Interviewer: A lone arginine supplies the only positive charge at this site, among glutamates and exposed hydrocarbon side chains. It belongs to a helix-turn-helix type 11 domain-containing protein from Enterococcus italicus, and the binder is a 68-residue helical miniprotein.

The target sequence: MQELTIIEQSVLELIPRGGAVKRSASEIASLVGLERRDIQAVVNRLVKKGVPIVAKRDGRYIERGYYIATTEEERTKGLISLKRQQKDTEERIKLVEHADLKNWENNLKRAVSE

The starting binder: GPPSPEEKEYMRRTVKRLIIQMLRRKASTLSAAELRARLDKALRDQSKVLTPEDRAELERVYREALAR

The two are predicted to dock like this:
């Protein structure tokens, strides 16, 4: 098991426990003097070290934010959007794998002329 | 929006506390050179959060931890 760096501990202190309150990557970045992209990387390292960080990333009406799941329900809810992304990625891979490399453009000409 | 002065102060105090804890916990198990390297990395990584006064305090804590 890897020990936490000071940066990792600092970010961990800022991530709310439980899903009632969430803290965005941008807010965390401002507080620790890093870029938003750096916070995403730190969160990924914390997850690899076993911290159950989940994110609310869906619902264009809700600000994105991290929280630490404290119950099985919170863990399951926090993973919903990731599981949807996984499924969408799998579907995109299958579509590209089965695309007609020789005729795709001709097939599109028929659809455009409508 | 931007962090409030209160949130920034909380984070500054938190970072300083974490570094002090690291120095005190690791002084008995790391060499002076290893502990120095840990402190220097923390100061670099947190340079935008810590004040010059914080750094002076952390240097004092480092020396005190090694003296024990």
């Amino acid at each position: 098991m890897q020990e936490l760096t000071i940066i990792e501990q600092s970010v961990l202190e800022l991530i709310p426990r439980g899903g009632a309150v969430k803290r965005s990557a941008s807010e965390i970045a401002s507080l620790v003097g890093l870029e938003r992209r750096d916070i995403q990387a730190v969160v990924n390292r914390l997850v690899k070290k076993g911290v159950p960080i989940v994110a609310k990333r869906d619902g264009r009406y809700i600000e994105r934010g991290y929280y630490i799941a404290t119950t099985e329900e919170e863990r399951t809810k926090g993973l919903i959007s990731l599981k949807r992304q996984q499924k969408d990625t799998e579907e995109r891979i299958k579509l590209v794998e089965h695309a007609d490399l020789k005729n795709w453009e001709n097939n599109l000409k028929r659809a455009v002329s409508e | 929006g931007p962090p409030s002065p209160e949130e920034k102060e909380y984070m500054r105090r938190t970072v300083k506390r974490l570094i002090i804890q690291m120095l005190r916990r690791k002084a008995s198990t790391l060499s002076a050179a290893e502990l120095r390297a840990r402190l220097d990395k923390a100061l670099r990584d947190q340079s935008k959060v810590l004040t010059p006064e914080d750094r002076a305090e952390l240097e004092r804590v480092y020396r005190e931890a090694l003296a024990r």

How do they meet?

Designer: The binder's first two helices lie against the target's helical stretches around Ile6 and Leu31. Binder Glu7 pairs with that arginine, Arg23, and binder Lys26 with target Glu3. All structures and binding effects here are computed estimates that only experiments could confirm.

Interviewer: How would swapping in p.Gln46Phe change the binder's engagement with the target?

Designer: It strengthens predicted engagement and becomes the best design so far. Gln46, in the second helix, hydrogen-bonds to target Ser10. Phenylalanine gives up that bond but lies against target Ile6, Ile7 and Ser10, while binder Met22 also reaches Ile6 and binder Met11 leaves Ser10. Covering the isoleucines probably outweighs the lost polar interaction.

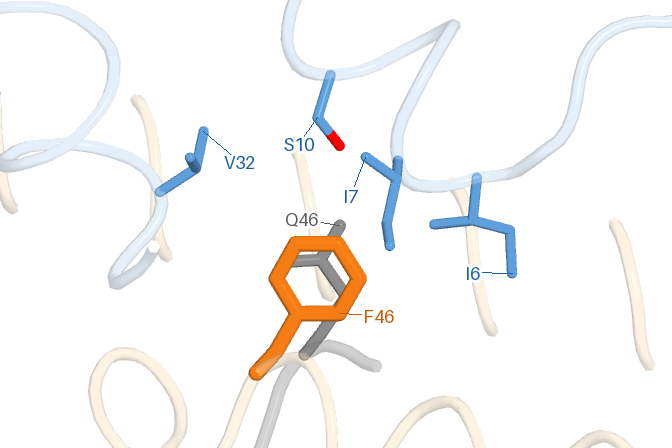
The p.Gln46Phe swap beside target Ile6, Ile7, Ser10 and Val32, with the old side chain gray, the new one orange and target residues blue. In every panel, a dashed line is a polar contact in that particular model; the description keeps to bonds found in a majority of the models.

Interviewer: Summarise the binding consequence of p.Phe46His.

Designer: Predicted binding is reduced, so Phe46 stays. The phenyl ring covers the target's isoleucines, whereas the histidine variant has no reliable placement. A ring alone seems insufficient, perhaps because histidine is too polar for this patch.

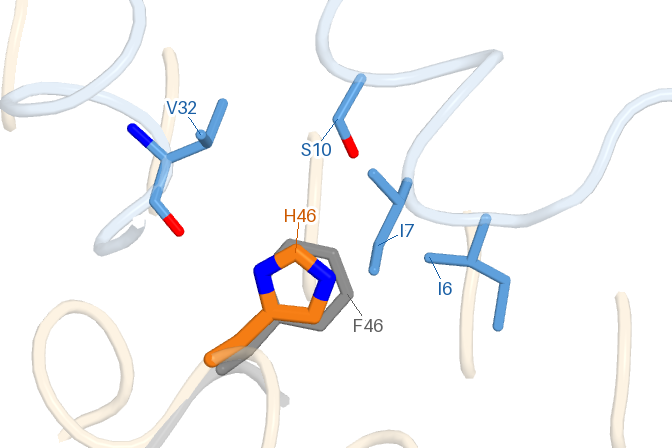
The p.Phe46His swap near target Ile6, Ile7, Ser10 and Val32.

Interviewer: Is the p.Tyr62Leu variant a poorer binder than the best design so far?

Designer: No, it is predicted to be equivalent, and it isn't kept. Binder position 62 sits in the third helix, where neither side chain makes lasting contact with the target.

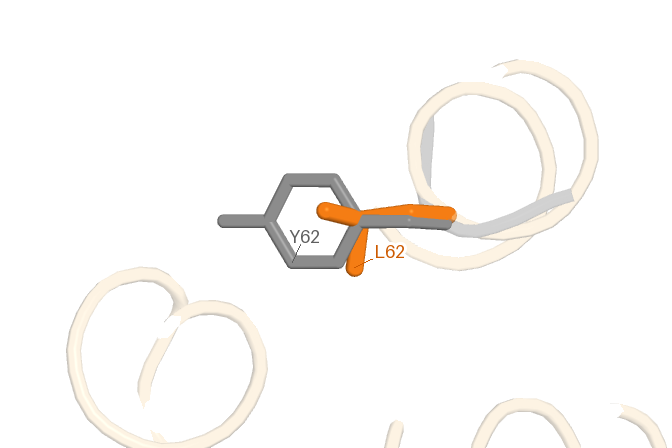
The p.Tyr62Leu swap, with no target residue near enough to draw.

Interviewer: How does p.Pro3Ile with p.Leu18Glu stack up?

Designer: Far behind in predicted binding, so both are dropped. Pro3, in the binder's opening loop, rests on target Ser30 and Leu31, and Leu18, in the first helix, on target Gln9. The variant cannot be placed with confidence. Glutamate may be repelled by nearby target Glu13, but losing the rigid proline could also matter.

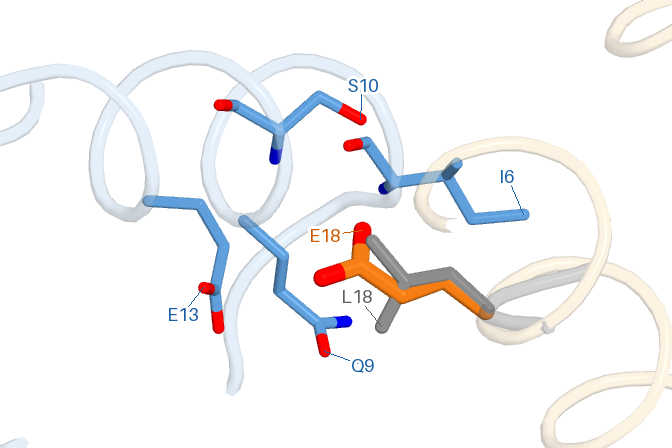
The p.Leu18Glu swap laid onto the earlier design's pose, near target Ile6, Gln9, Ser10 and Glu13.

Interviewer: Does p.Ala42Phe enhance binding?

Designer: No, it sharply reduces predicted binding, and Ala42 stays. This second-helix alanine only grazes target Ile6, and with phenylalanine the arrangement of the complex becomes uncertain. There is probably no room for a ring.

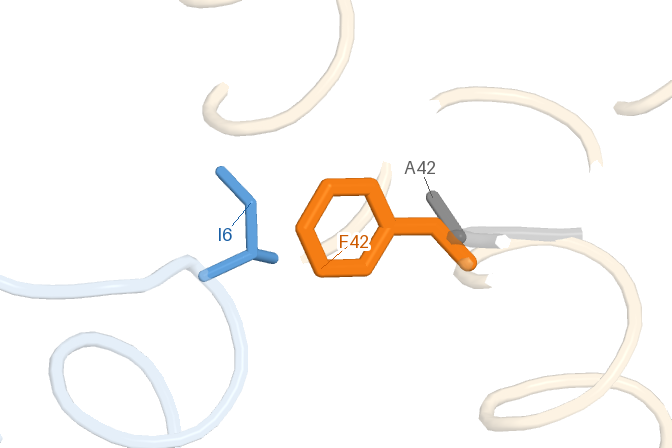
The p.Ala42Phe swap beside target Ile6.

Interviewer: How would p.Thr14His change engagement?

Designer: Predicted engagement is essentially unchanged, so Thr14 remains. In the first helix, threonine just brushes target Glu13. Histidine meets it more fully, but binder Met11 loses target Val32, and the two effects may cancel.

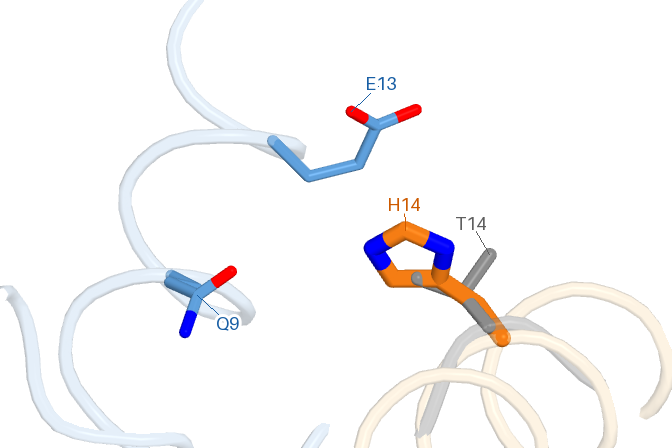
The p.Thr14His swap near target Gln9 and Glu13.

Interviewer: What is the binding consequence of p.Met11Leu with p.Lys26Ser?

Designer: Greatly reduced binding is predicted, and neither is kept. Met11, in the first helix, touches target Leu14, Leu31 and Val32, while Lys26, further along, forms the salt bridge to target Glu3. The variant finds no dependable pose. Serine cannot supply that charge, and leucine's branched end may fit poorly, but their effects can't be separated.

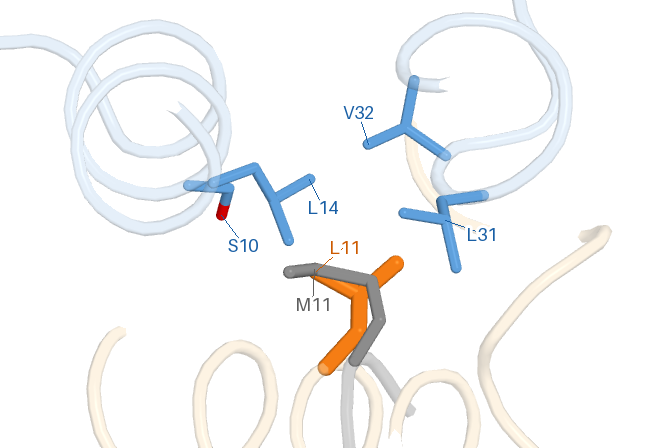
The p.Met11Leu swap near target Ser10, Leu14, Leu31 and Val32.

Interviewer: Is the variant with p.Lys26Glu and p.Ala42Gly a poorer binder?

Designer: Yes, it is predicted to be poorer and is set aside. The attraction between binder position 26 and target Glu3 gives way to neighbouring negative charges. Glycine also loses the light touch on target Ile6 and tends to loosen helices. Either swap could be responsible.

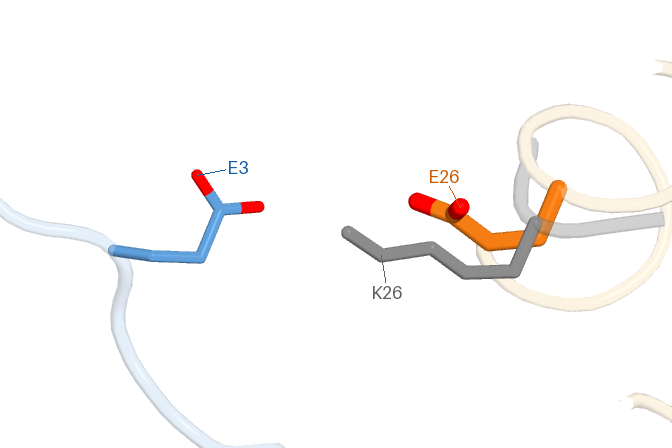
The p.Lys26Glu swap beside target Glu3.

Interviewer: Where does p.Asp45Ile stand against the best design so far?

Designer: Behind it in predicted binding, so Asp45 stays. Both side chains lie against target Ile7 from the second helix, and binder Met11 even regains target Ser10. The contacts don't explain the decline.

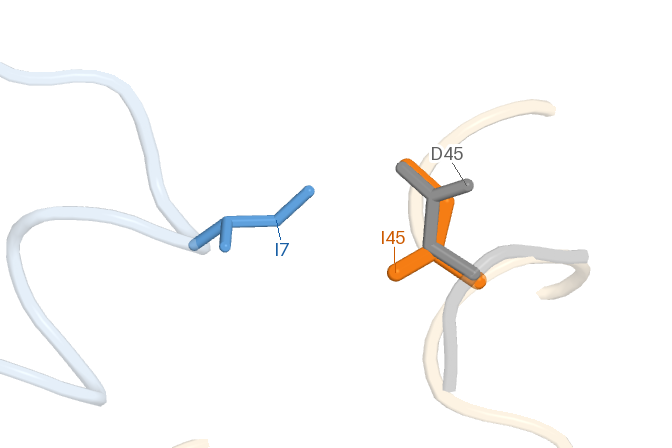
The p.Asp45Ile swap beside target Ile7.

Interviewer: Does p.Gly1Tyr with p.Met11Thr enhance binding?

Designer: No, predicted binding is about the same, and neither is adopted. The binder's first residue trades a faint touch on target Glu27 for contact with target Ile62. Threonine keeps target Leu31 but loses Leu14 and Val32. Meanwhile binder Tyr10 picks up Leu14, and binder Ile19 leaves target Ile6. Methionine may be dispensable, though the new tyrosine could be compensating.

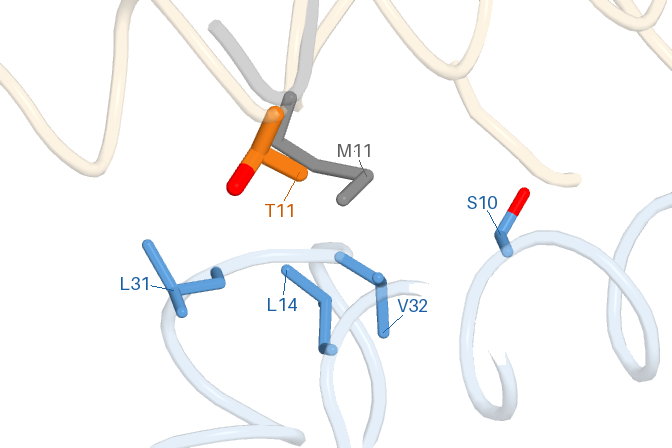
The p.Met11Thr swap near target Ser10, Leu14, Leu31 and Val32.

Interviewer: What would p.Lys48Asn do to engagement?

Designer: It weakens predicted engagement, so Lys48 is retained. Lysine extends from the second helix across Gly33 in a target loop, which the shorter asparagine hardly reaches. Length probably helps, and positive charge may suit nearby target Glu35, although no salt bridge appears.

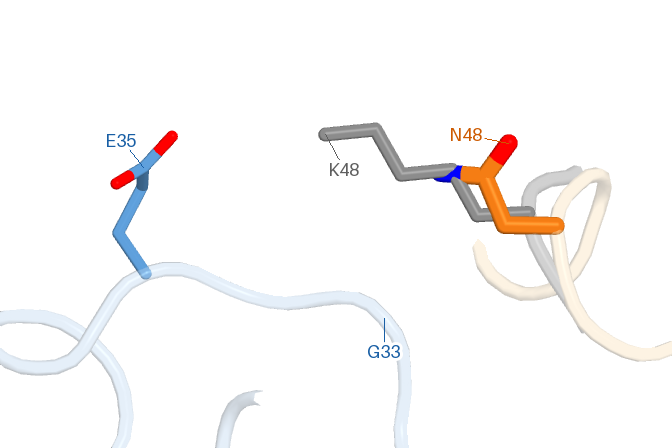
The p.Lys48Asn swap near target Gly33 and Glu35.

Interviewer: Summarise the effect on binding of p.Lys8Ile with p.Val49Tyr.

Designer: Predicted binding falls steeply, and both are discarded. Lys8, in the first helix, skims target Leu31, while Val49, in the second, sits against target Val32. The variant's position on the target is unresolved. Tyrosine may overcrowd the meeting of the valines, but the isoleucine could share the blame.

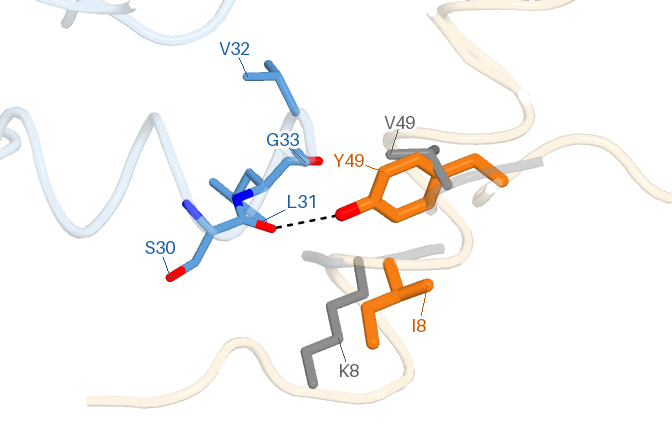
The p.Val49Tyr and p.Lys8Ile swaps near target Ser30, Leu31, Val32 and Gly33.

Interviewer: Does p.Glu7Asp with p.Leu18Phe make a poorer binder?

Designer: No, a far better one is predicted, and it becomes the best design so far, with Phe46 retained. Asp7, in the first helix, preserves the salt bridge to target Arg23 and also touches target Leu31. Where Leu18 meets target Gln9, phenylalanine spans Gln9 and Ser10, and binder Tyr10 gains target Glu13. The broad ring plausibly covers the target helix better, though this variant alone can't assign the credit.

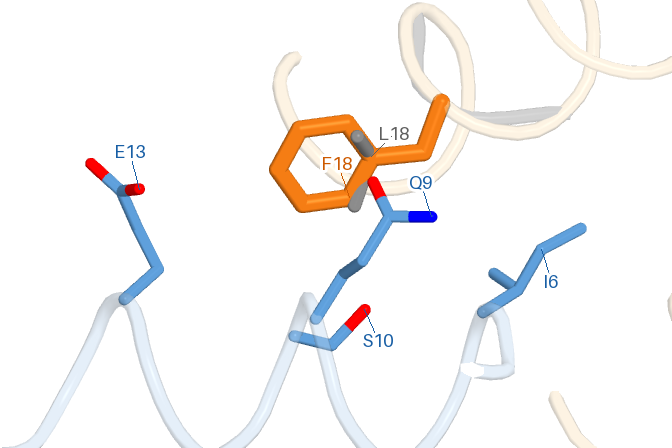
The p.Leu18Phe swap near target Ile6, Gln9, Ser10 and Glu13.

Interviewer: How does p.Gly1His with p.Phe46Asn stack up?

Designer: It trails badly in predicted binding and isn't kept. The binder adopts a different pose: Asn46 hydrogen-bonds to target Arg23 instead of covering Ile6, Ile7 and Ser10, and the first residue grazes target Ala20 instead of Glu27. Losing the hydrophobic anchor is the likelier cause, given histidine's result at 46, but both swaps are present.

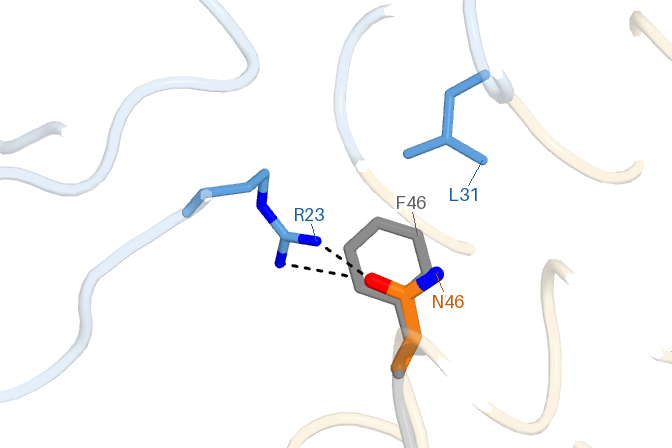
The p.Phe46Asn swap with the old binder laid onto the new pose, near target Arg23 and Leu31.

Interviewer: Does p.Met11Ala enhance binding?

Designer: Yes, it enhances predicted binding and joins Asp7, Phe18 and Phe46 in the best design so far. Alanine still touches target Leu14 and Leu31, though it loses Val32. Binder Tyr10 gains Leu14 and Phe18 gains target Glu13, while Phe46 leaves target Ser10. A small side chain may let the neighbouring rings settle closer. That would fit threonine's tolerance and leucine's poor showing, although each came with another swap.

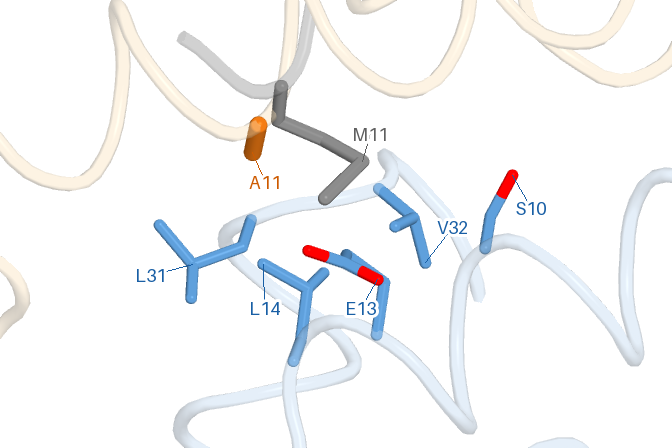
The p.Met11Ala swap near target Ser10, Glu13, Leu14, Leu31 and Val32.

Interviewer: How would p.Lys8Asp with p.Tyr10His change engagement?

Designer: Predicted engagement is much weaker, so neither is carried forward. Lys8 now rests on target Leu31, which aspartate scarcely reaches. Tyr10, also in the first helix, hydrogen-bonds to target Glu13 and lies against Glu13 and Leu14, while histidine keeps only a glancing touch on Leu14. Binder Pro3 loses target Ser30 too. Both shorter side chains give up contact, and extra negative charge may be unwelcome on this acidic surface.

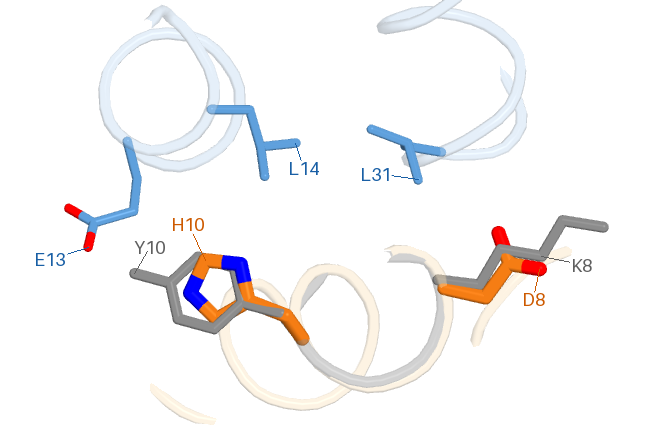
The p.Tyr10His and p.Lys8Asp swaps near target Glu13, Leu14 and Leu31.

Interviewer: What is the binding consequence of p.Phe46Leu?

Designer: Predicted binding is essentially unaltered, and Phe46 stays. Leucine holds target Ile7 but releases Ile6, which binder Phe18 picks up. Taken with glutamine, histidine and asparagine, this suggests the position needs hydrophobic bulk more than aromaticity, at least with Phe18 present.

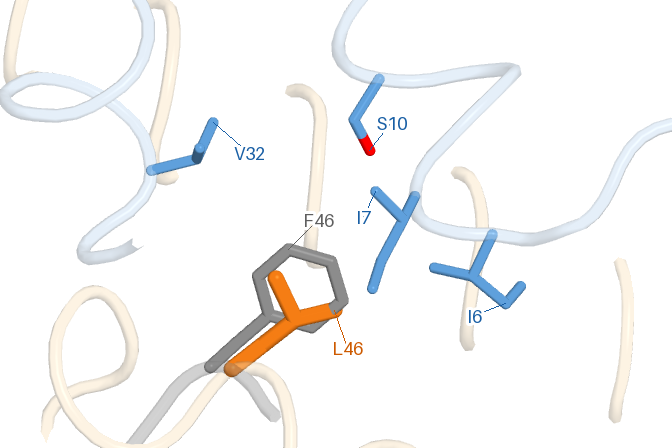
The p.Phe46Leu swap near target Ile6, Ile7, Ser10 and Val32.

Interviewer: Is the p.Asp7Glu variant a poorer binder?

Designer: No, the predictions make it equivalent, so Asp7 remains. Both acids form the salt bridge to target Arg23. Aspartate also sits near the like-charged target Glu27, but relieving that brings no evident benefit. Since this reversal makes so little difference, Phe18 probably supplies most of the earlier paired gain.

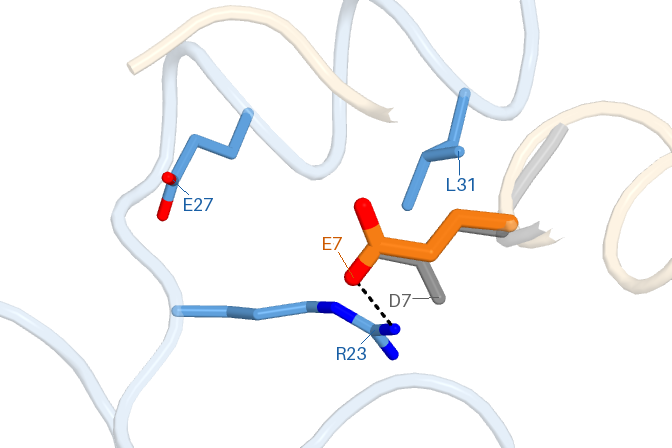
The p.Asp7Glu swap near target Arg23, Glu27 and Leu31.

Interviewer: How does p.Phe18Met with p.Lys48Gly compare with the best design so far?

Designer: It is far behind in predicted binding, and both are dropped. Phe18 spreads over target Gln9, Ser10 and Glu13, while methionine retains only Gln9. Glycine loses Lys48's contact with target Gly33. Earlier variants suggest both positions matter, but the loss can't be divided between them.

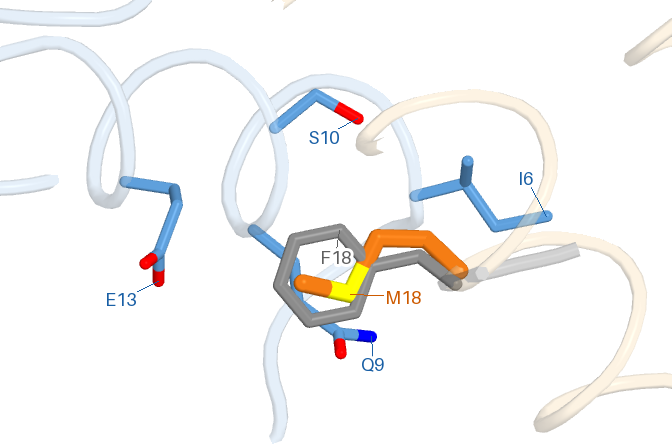
The p.Phe18Met swap near target Ile6, Gln9, Ser10 and Glu13.

Interviewer: Which design comes out best overall?

Designer: The one carrying p.Glu7Asp, p.Met11Ala, p.Leu18Phe and p.Gln46Phe. Its interface is confidently modelled, and its predicted binding is far better than the starting binder's.

The final sequence: GPPSPEDKEYARRTVKRFIIQMLRRKASTLSAAELRARLDKALRDFSKVLTPEDRAELERVYREALAR

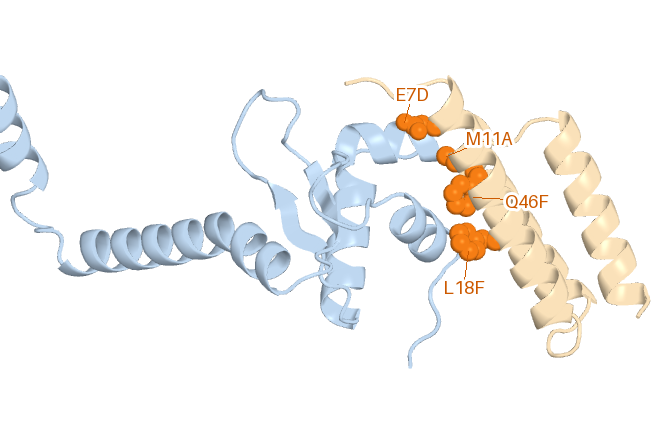
The whole final complex, with the target pale blue, the binder pale orange and side chains that differ from the start as orange spheres.

Interviewer: So what does this target want from a binder?

Designer: The predictions favor broad coverage of its first helix. That means phenylalanine or leucine at binder position 46 over the target's Ile6 and Ile7 patch, supported by binder Ile19 and Met22, and phenylalanine at 18 across target Gln9, Ser10 and Glu13. Alanine is favored at 11, beside a Tyr10 that reaches target Glu13 and Leu14.

Around that core, they favor either acid at binder position 7 for target Arg23, a long lysine at 48 over target Gly33, and aspartate over isoleucine at 45. Keeping binder Pro3, Lys8, Tyr10, Val49 and the Lys26 that pairs with target Glu3 also looks prudent, though the evidence for those comes from paired swaps.

They disfavor polar side chains at binder position 46 and a bulky ring at 42. Less certainly, they also argue against a large ring at 49 and new acids at 8, 18 or 26, facing a surface already rich in glutamate.